# Mutating a nanobody against the toxin RelE

An arginine projects from a helix of the bacterial addiction module toxin RelE, offering a binder both a positive charge and a flat surface to lie against. Lysines, aromatic rings and aliphatic side chains make up much of the remaining site. All structures and binding effects described here are computed, not measured.

Target sequence: MYELRYSNQFKRQYKKLRCSGRKRIVNELSAVVSLLAKGAVLPDKYHNHKLTGDLKNCWECHIAPDWLLFYKIYGDIVVLELVAMGSHGNLFK

Starting nanobody: EVQLVESGGGLVQTGDSLRLSCAASGSVTDIDEMAWFRQAPGKQRELVARVDFQGSTEYADFAKVRFTISRDTAKQTVYLQMSSLRPEDTAVYYCAVVYYAATYWGQGTQVTVSS

The predicted pose of the binder on its target:
Amino acid sequence: MYELRYSNQFKRQYKKLRCSGRKRIVNELSAVVSLLAKGAVLPDKYHNHKLTGDLKNCWECHIAPDWLLFYKIYGDIVVLELVAMGSHGNLFK
Amino acid sequence: EVQLVESGGGLVQTGDSLRLSCAASGSVTDIDEMAWFRQAPGKQRELVARVDFQGSTEYADFAKVRFTISRDTAKQTVYLQMSSLRPEDTAVYYCAVVYYAATYWGQGTQVTVSS
Repeated sequence: MYELRYSNQFKRQYKKLRCSGRKRIVNELSAVVSLLAKGAVLPDKYHNHKLTGDLKNCWECHIAPDWLLFYKIYGDIVVLELVAMGSHGNLFK
Repeated sequence: EVQLVESGGGLVQTGDSLRLSCAASGSVTDIDEMAWFRQAPGKQRELVARVDFQGSTEYADFAKVRFTISRDTAKQTVYLQMSSLRPEDTAVYYCAVVYYAATYWGQGTQVTVSS
């Protein structure tokens, strides 16, 4: 089990997503977050993969074509970042 | 980390009313959904009622007439008003909240309704 932590960017983007009326995408995000908290393997449809370069220990998965979830694992903590497509210049900042 | 504190459970008689409350810890804001579930011995946990951030409610069939869910957004507290209690309402009642896509659960409060 992992403790979840949410970046400030995650909180802002989540509110936009929630208010967009796109409930299916919110549900997909909830499913992915639940699996990550358990340390479970994500289904293939989310295209989960580890990032390289400056974003070591960072993973990316696709909640929807226009919404990405990034996360970092620090021991038993997972820090979450949510990004609308095309707005990832300040990831985890 | 969201922590939940339930209160208001106890032993009551058939026909009594009882109000459960559940407070989310600290200065937590922006809770998407607050809900009550219950679990009787030997049974699966089941939804009683839920209320979302817009105030929209959903009730299980057994709860629609006798139970009312409400939330106080300022206190981040959810309530369950239970009326006309019956022995079959005996269960541990659990508070649950959805906060930024994650679900958090309380420890539960026992409600026992005697004949």

Numbering runs sequentially along each chain, with no antibody scheme. At the start, the nanobody's CDR1 loop forms two salt bridges, Asp30 to RelE's Lys15 and Asp32 to its Arg18, while Phe53 in CDR2 rests on that same arginine. CDR3 covers the target's Tyr6, Phe10 and Tyr14 and reaches its Leu29, Ser30 and Val33. Each mutant is built from and compared with the incumbent, the best design so far.

Mutant 1. V28I leaves predicted affinity about the same. Isoleucine adds one carbon to this CDR1 side chain, but neither version holds a steady contact with RelE. Val28 stays.

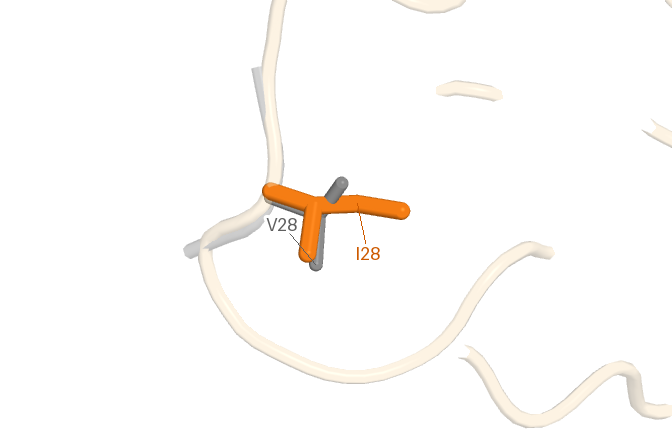
V28I, with the old side chain gray and the new one orange; target residues, blue in close-ups, are too distant to appear here. These views use one predicted model apiece and draw its polar contacts as dashes; only those that persist from model to model count as bonds in the text.

Mutant 2. With Y100V, in CDR3, the modelled interaction gets stronger. The tyrosine lies against RelE's Tyr6, Phe10, Lys11 and Tyr14. In a shifted pose, valine keeps the three aromatic partners, trades Lys11 for Val33 and takes over from the binder's Ala101 a backbone hydrogen bond to the target's Ser30. The binder's Tyr99 and Asp30 also gain contacts, so the smaller side chain may let the loops settle better. This mutant becomes the incumbent.

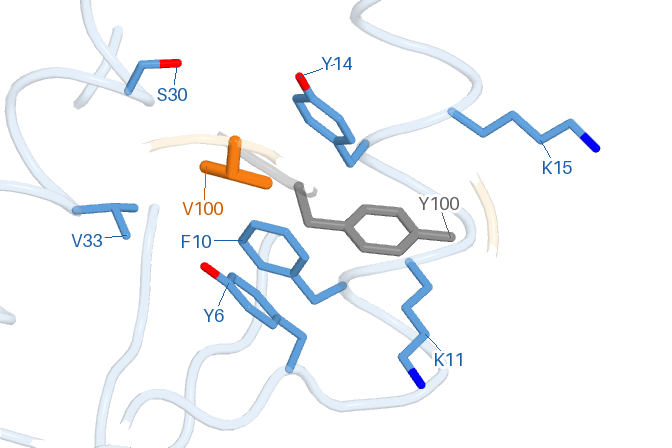
Y100V among target Tyr6, Phe10, Lys11, Tyr14, Ser30 and Val33.

Mutant 3. Q54R+A102I is a better predicted binder. Neither original residue steadily touches RelE. Now Ile102 in CDR3 reaches the target's hydrophobic Leu4 and Val33, while Arg54 in CDR2 only grazes its Arg18. The binder's Val28 also picks up RelE's Tyr6. Added hydrophobic packing is a plausible cause, but the pair does not separate the two effects. Both mutations are carried forward.

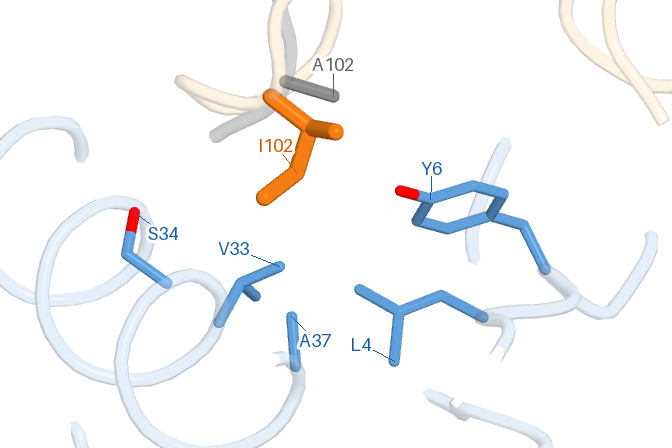
A102I beside target Leu4, Val33 and Ala37.

Mutant 4. Predicted affinity is much lower with F53L. Phenylalanine lies against RelE's Arg18, whereas leucine hardly reaches it, and the binder's Asp30 loses its salt bridge to the target's Lys15. A broad aromatic face probably suits the flat end of arginine better than a branched chain does. Phe53 stays.

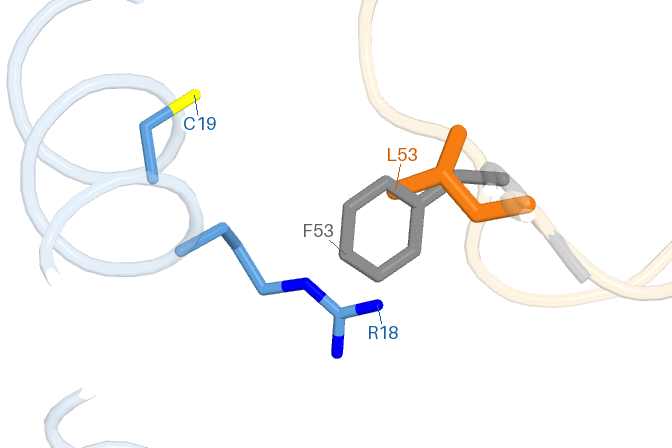
F53L beside target Arg18 and Cys19.

Mutant 5. D30E+V100T has a large negative predicted effect and is dropped. The mutant cannot be placed reliably, so there are no new contacts to read. Glutamate lengthens a side chain paired with RelE's Lys15, and threonine brings a hydroxyl to a position surrounded by its Phe10, Tyr14, Leu29 and Val33. Either could be costly.

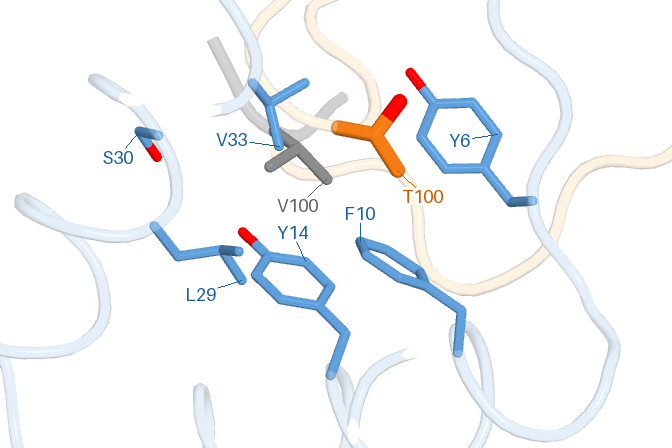
V100T laid onto the earlier pose, with target Phe10, Tyr14, Leu29 and Val33.

Mutant 6. D32E+Y99F makes the modelled interaction far weaker, again leaving the pose uncertain. In the incumbent, Asp32 hydrogen-bonds to RelE's Tyr14 and pairs with its Arg18, while Tyr99 meets its Tyr6, Phe10 and Tyr14. A longer acid and a missing hydroxyl both look conservative, and the blame cannot be divided between them. Neither is kept.

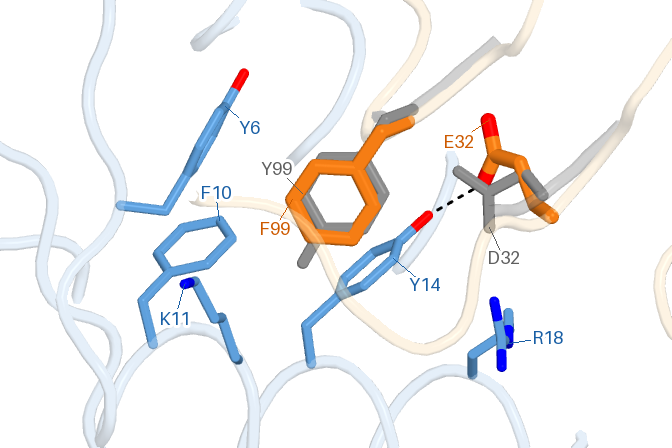
D32E+Y99F with target Tyr6, Phe10, Tyr14 and Arg18.

Mutant 7. I102Y yields a poorer predicted binder. Tyrosine keeps contact with RelE's Leu4 but exchanges Val33 for Ala37. Its rigid, polar-tipped ring may fit this aliphatic patch less well than isoleucine, which remains.

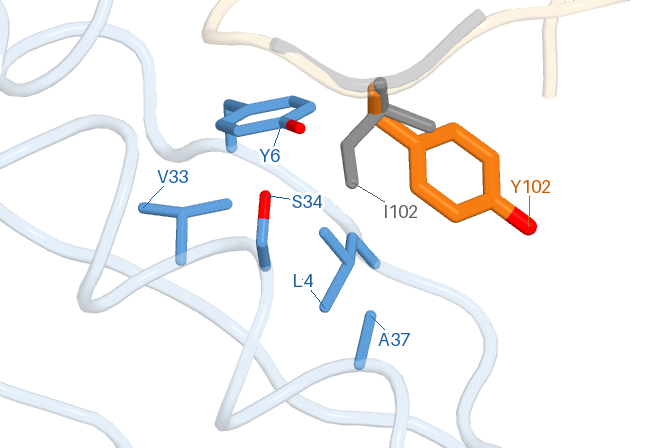
I102Y near target Leu4, Val33 and Ala37.

Mutant 8. The predicted effect of V28A+Y104H is roughly neutral. Alanine gives up valine's packing against RelE's Tyr6, and histidine at CDR3 position 104 loses a faint contact with the same ring. Both contacts appear dispensable here, and the incumbent stands.

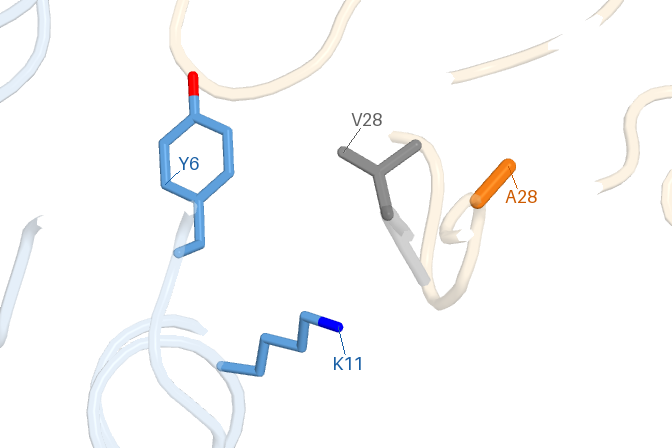
V28A with target Tyr6 and Lys11.

Mutant 9. Predicted affinity is higher with I31F, in CDR1. Both side chains merely brush RelE's Arg18, so direct contacts do not explain the gain. Next door, the binder's Asp30 switches its salt bridge from the target's Lys15 to Arg18, suggesting that the ring acts by adjusting the loop. Phe31 joins the incumbent.

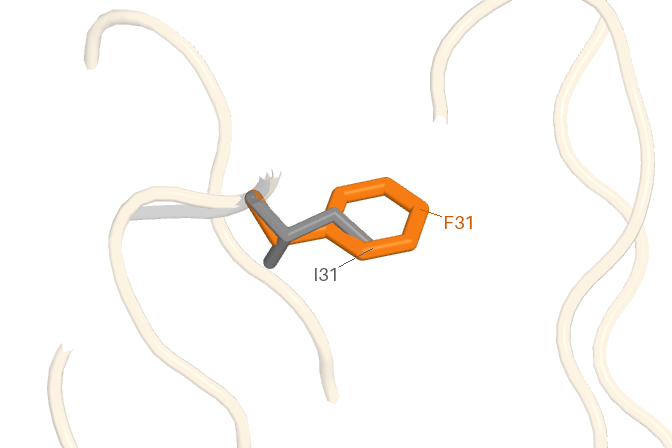
I31F, with no target residue near enough to draw.

Mutant 10. R54N makes little difference to the modelled interaction. Arginine skims RelE's Arg18 and Cys19, while the shorter, neutral asparagine has no lasting contact. Those light touches seem to contribute little. Arg54 stays.

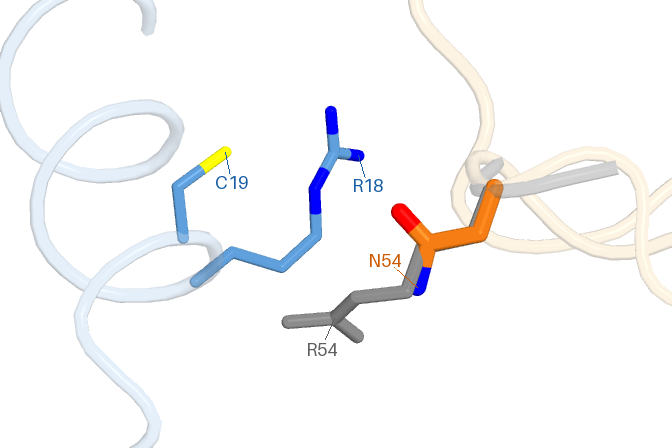
R54N near target Arg18 and Cys19.

Mutant 11. I102M is about as good a predicted binder as the incumbent and is not adopted. Isoleucine now rests only on RelE's Val33, whereas methionine meets Leu4 and Ala37. Tyrosine has those same partners in mutant 7 yet fares worse, so a flexible aliphatic chain may matter more than which neighbours it touches.

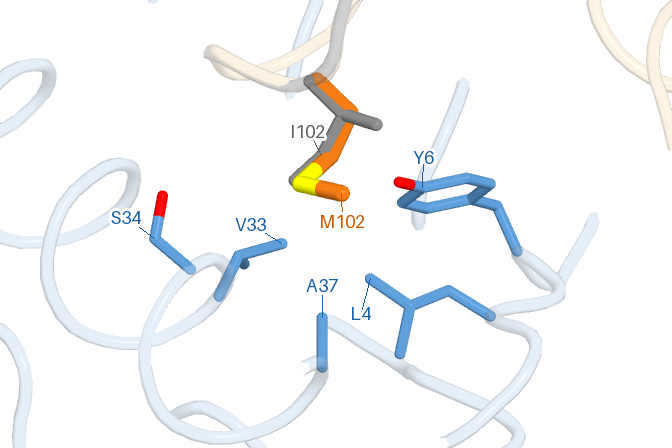
I102M among target Leu4, Val33 and Ala37.

Mutant 12. With R54G, predicted affinity holds about level. Removing the side chain erases the marginal contacts with RelE's Arg18 and Cys19 at no evident cost. This hints that Ile102 supplies the gain in mutant 3. The incumbent is unchanged.

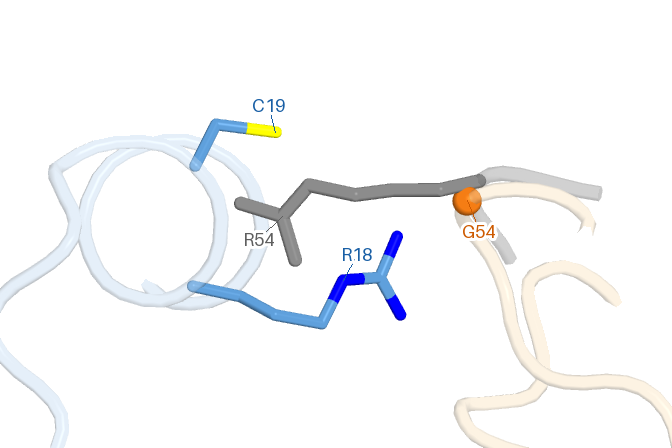
R54G near target Arg18 and Cys19.

Mutant 13. F53M+Y104P weakens the modelled interaction and is discarded. Methionine still lies against RelE's Arg18, though without an aromatic face. Proline loses the light contact with the target's Tyr6, and CDR3 gains backbone hydrogen bonds that evidently do not compensate. The missing ring at 53 or proline's backbone constraint could be responsible.

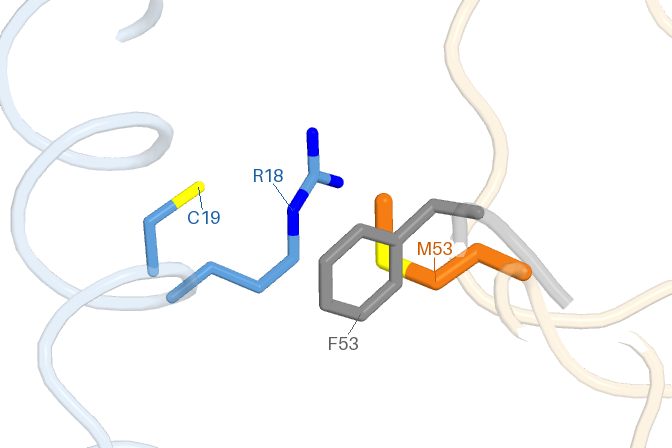
F53M beside target Arg18 and Cys19.

Mutant 14. R54M has no appreciable predicted effect and is not kept. Methionine is long like arginine but uncharged, and it finds no steady partner in place of the glancing contacts with RelE's Arg18 and Cys19.

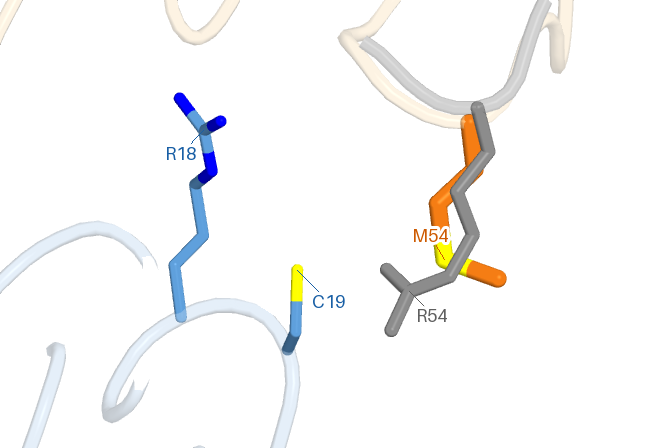
R54M near target Arg18 and Cys19.

Mutant 15. D32N is a far poorer predicted binder. Aspartate hydrogen-bonds to and packs against RelE's Tyr14 while forming a salt bridge with Arg18. Asparagine keeps none of this, the pose shifts, and CDR3 loses contacts with the target's Phe10 and Leu29. Because the two side chains are nearly the same size, the lost carboxylate is the likely cause. Asp32 stays.

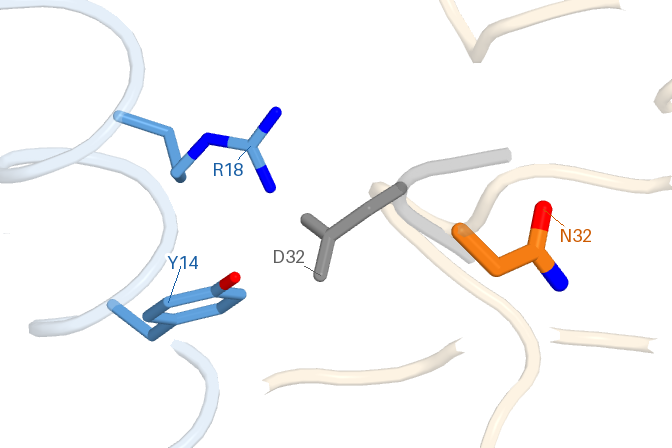
D32N with target Tyr14 and Arg18.

Mutant 16. D32G+Y104W sends predicted affinity far lower and is rejected. Glycine abandons RelE's Tyr14 and Arg18, while tryptophan, like the tyrosine it replaces, only grazes the target's Tyr6. Mutant 15 makes the missing aspartate the likelier culprit, although tryptophan is not tested alone.

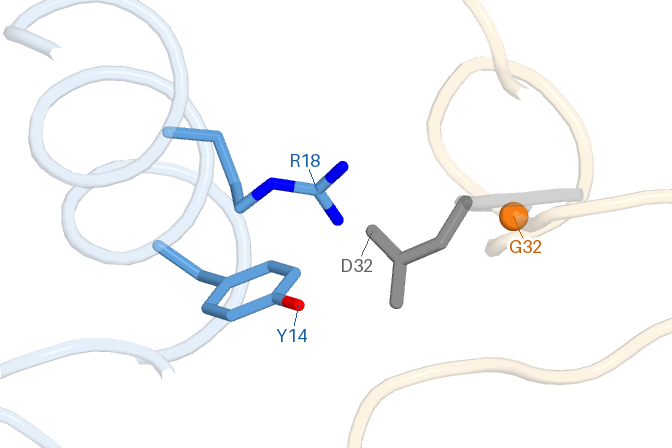
D32G with target Tyr14 and Arg18.

Mutant 17. R54I leaves the modelled interaction essentially as it is, and the incumbent stands. Isoleucine drops the faint contacts with RelE's Arg18 and Cys19. Polar, tiny, flexible and branched replacements all behave alike, as expected at the rim of an interface.

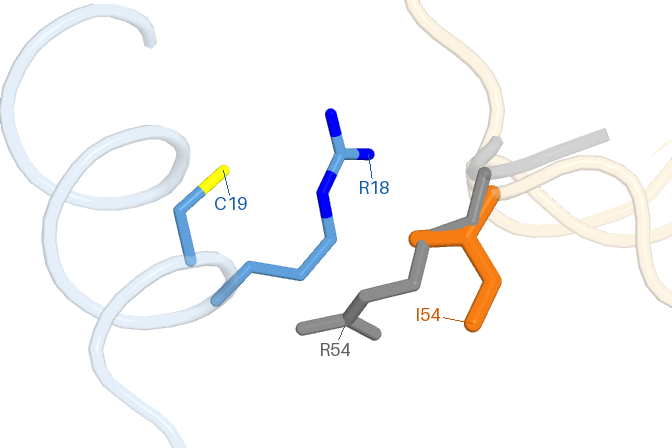
R54I near target Arg18 and Cys19.

Mutant 18. The predicted effect of D32K is strongly negative, and no trustworthy pose emerges. Lysine puts a long, positive side chain where a short acid engages RelE's Tyr14 and Arg18, plausibly turning attraction into repulsion. Asp32 is retained.

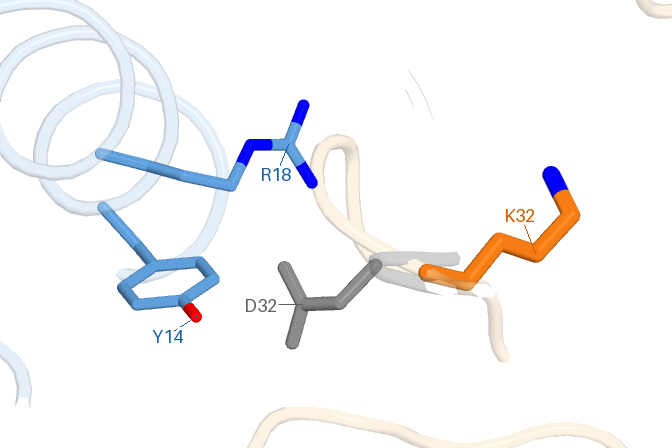
D32K laid onto the earlier pose, with target Tyr14 and Arg18.

Mutant 19. With F31V+Y104N, the modelled interaction gets much weaker. Valine touches more of RelE than phenylalanine does, meeting Tyr14, Lys15 and Arg18, while asparagine loses the slight contact with Tyr6. The binder's Ser27 and Val28 also let go of the target's Lys11 and Tyr6. CDR1 may be sitting less favorably, but neither mutation is isolated, and neither is kept.

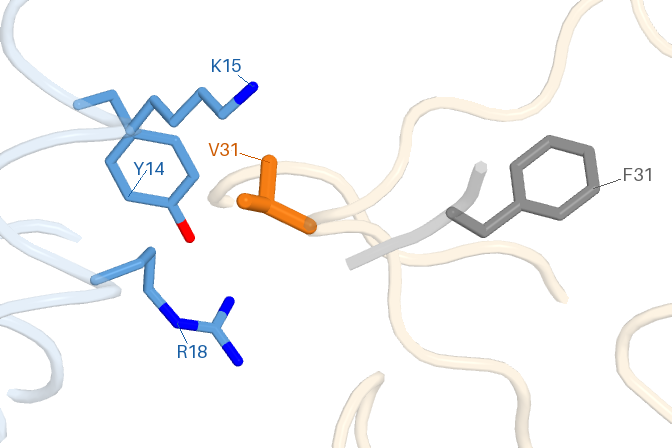
F31V with target Tyr14, Lys15 and Arg18, the old binder laid onto the new pose.

The best design overall is mutant 9, which carries I31F+Q54R+Y100V+A102I. It is a far better predicted binder than the start, and its interface is modelled with confidence.

Final nanobody: EVQLVESGGGLVQTGDSLRLSCAASGSVTDFDEMAWFRQAPGKQRELVARVDFRGSTEYADFAKVRFTISRDTAKQTVYLQMSSLRPEDTAVYYCAVVYVAITYWGQGTQVTVSS

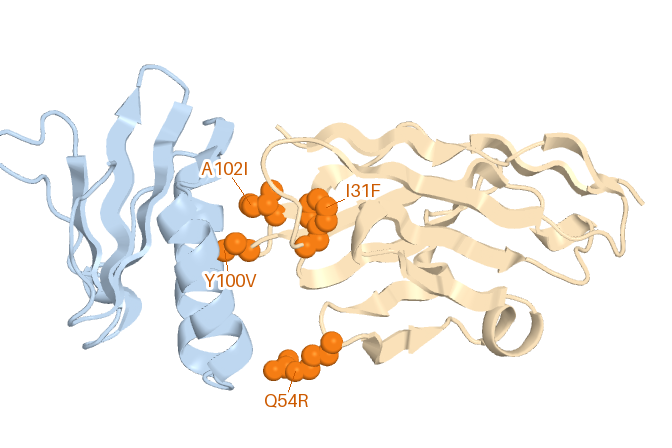
The final complex, with RelE pale blue, the nanobody pale orange and the mutated side chains as orange spheres.

Against RelE, the predictions favor a binder that engages two adjoining patches. Around the target's Arg18, they favor short acids and an aromatic ring: Asp32 bridging to Tyr14 and Arg18, Asp30 adding a second salt bridge, and Phe53 lying against the arginine. Phe31 helps too, apparently indirectly.

On the hydrophobic patch, they favor Tyr99 against the target's Tyr6, Phe10 and Tyr14, a compact Val100 reaching its Leu29 and Val33, and isoleucine or methionine at binder position 102. Position 54 tolerates every replacement of its arginine tried. The changes to avoid are neutralizing or reversing the charge at 32, exchanging the ring at 53 for leucine, and placing a bulky tyrosine at 100 or 102.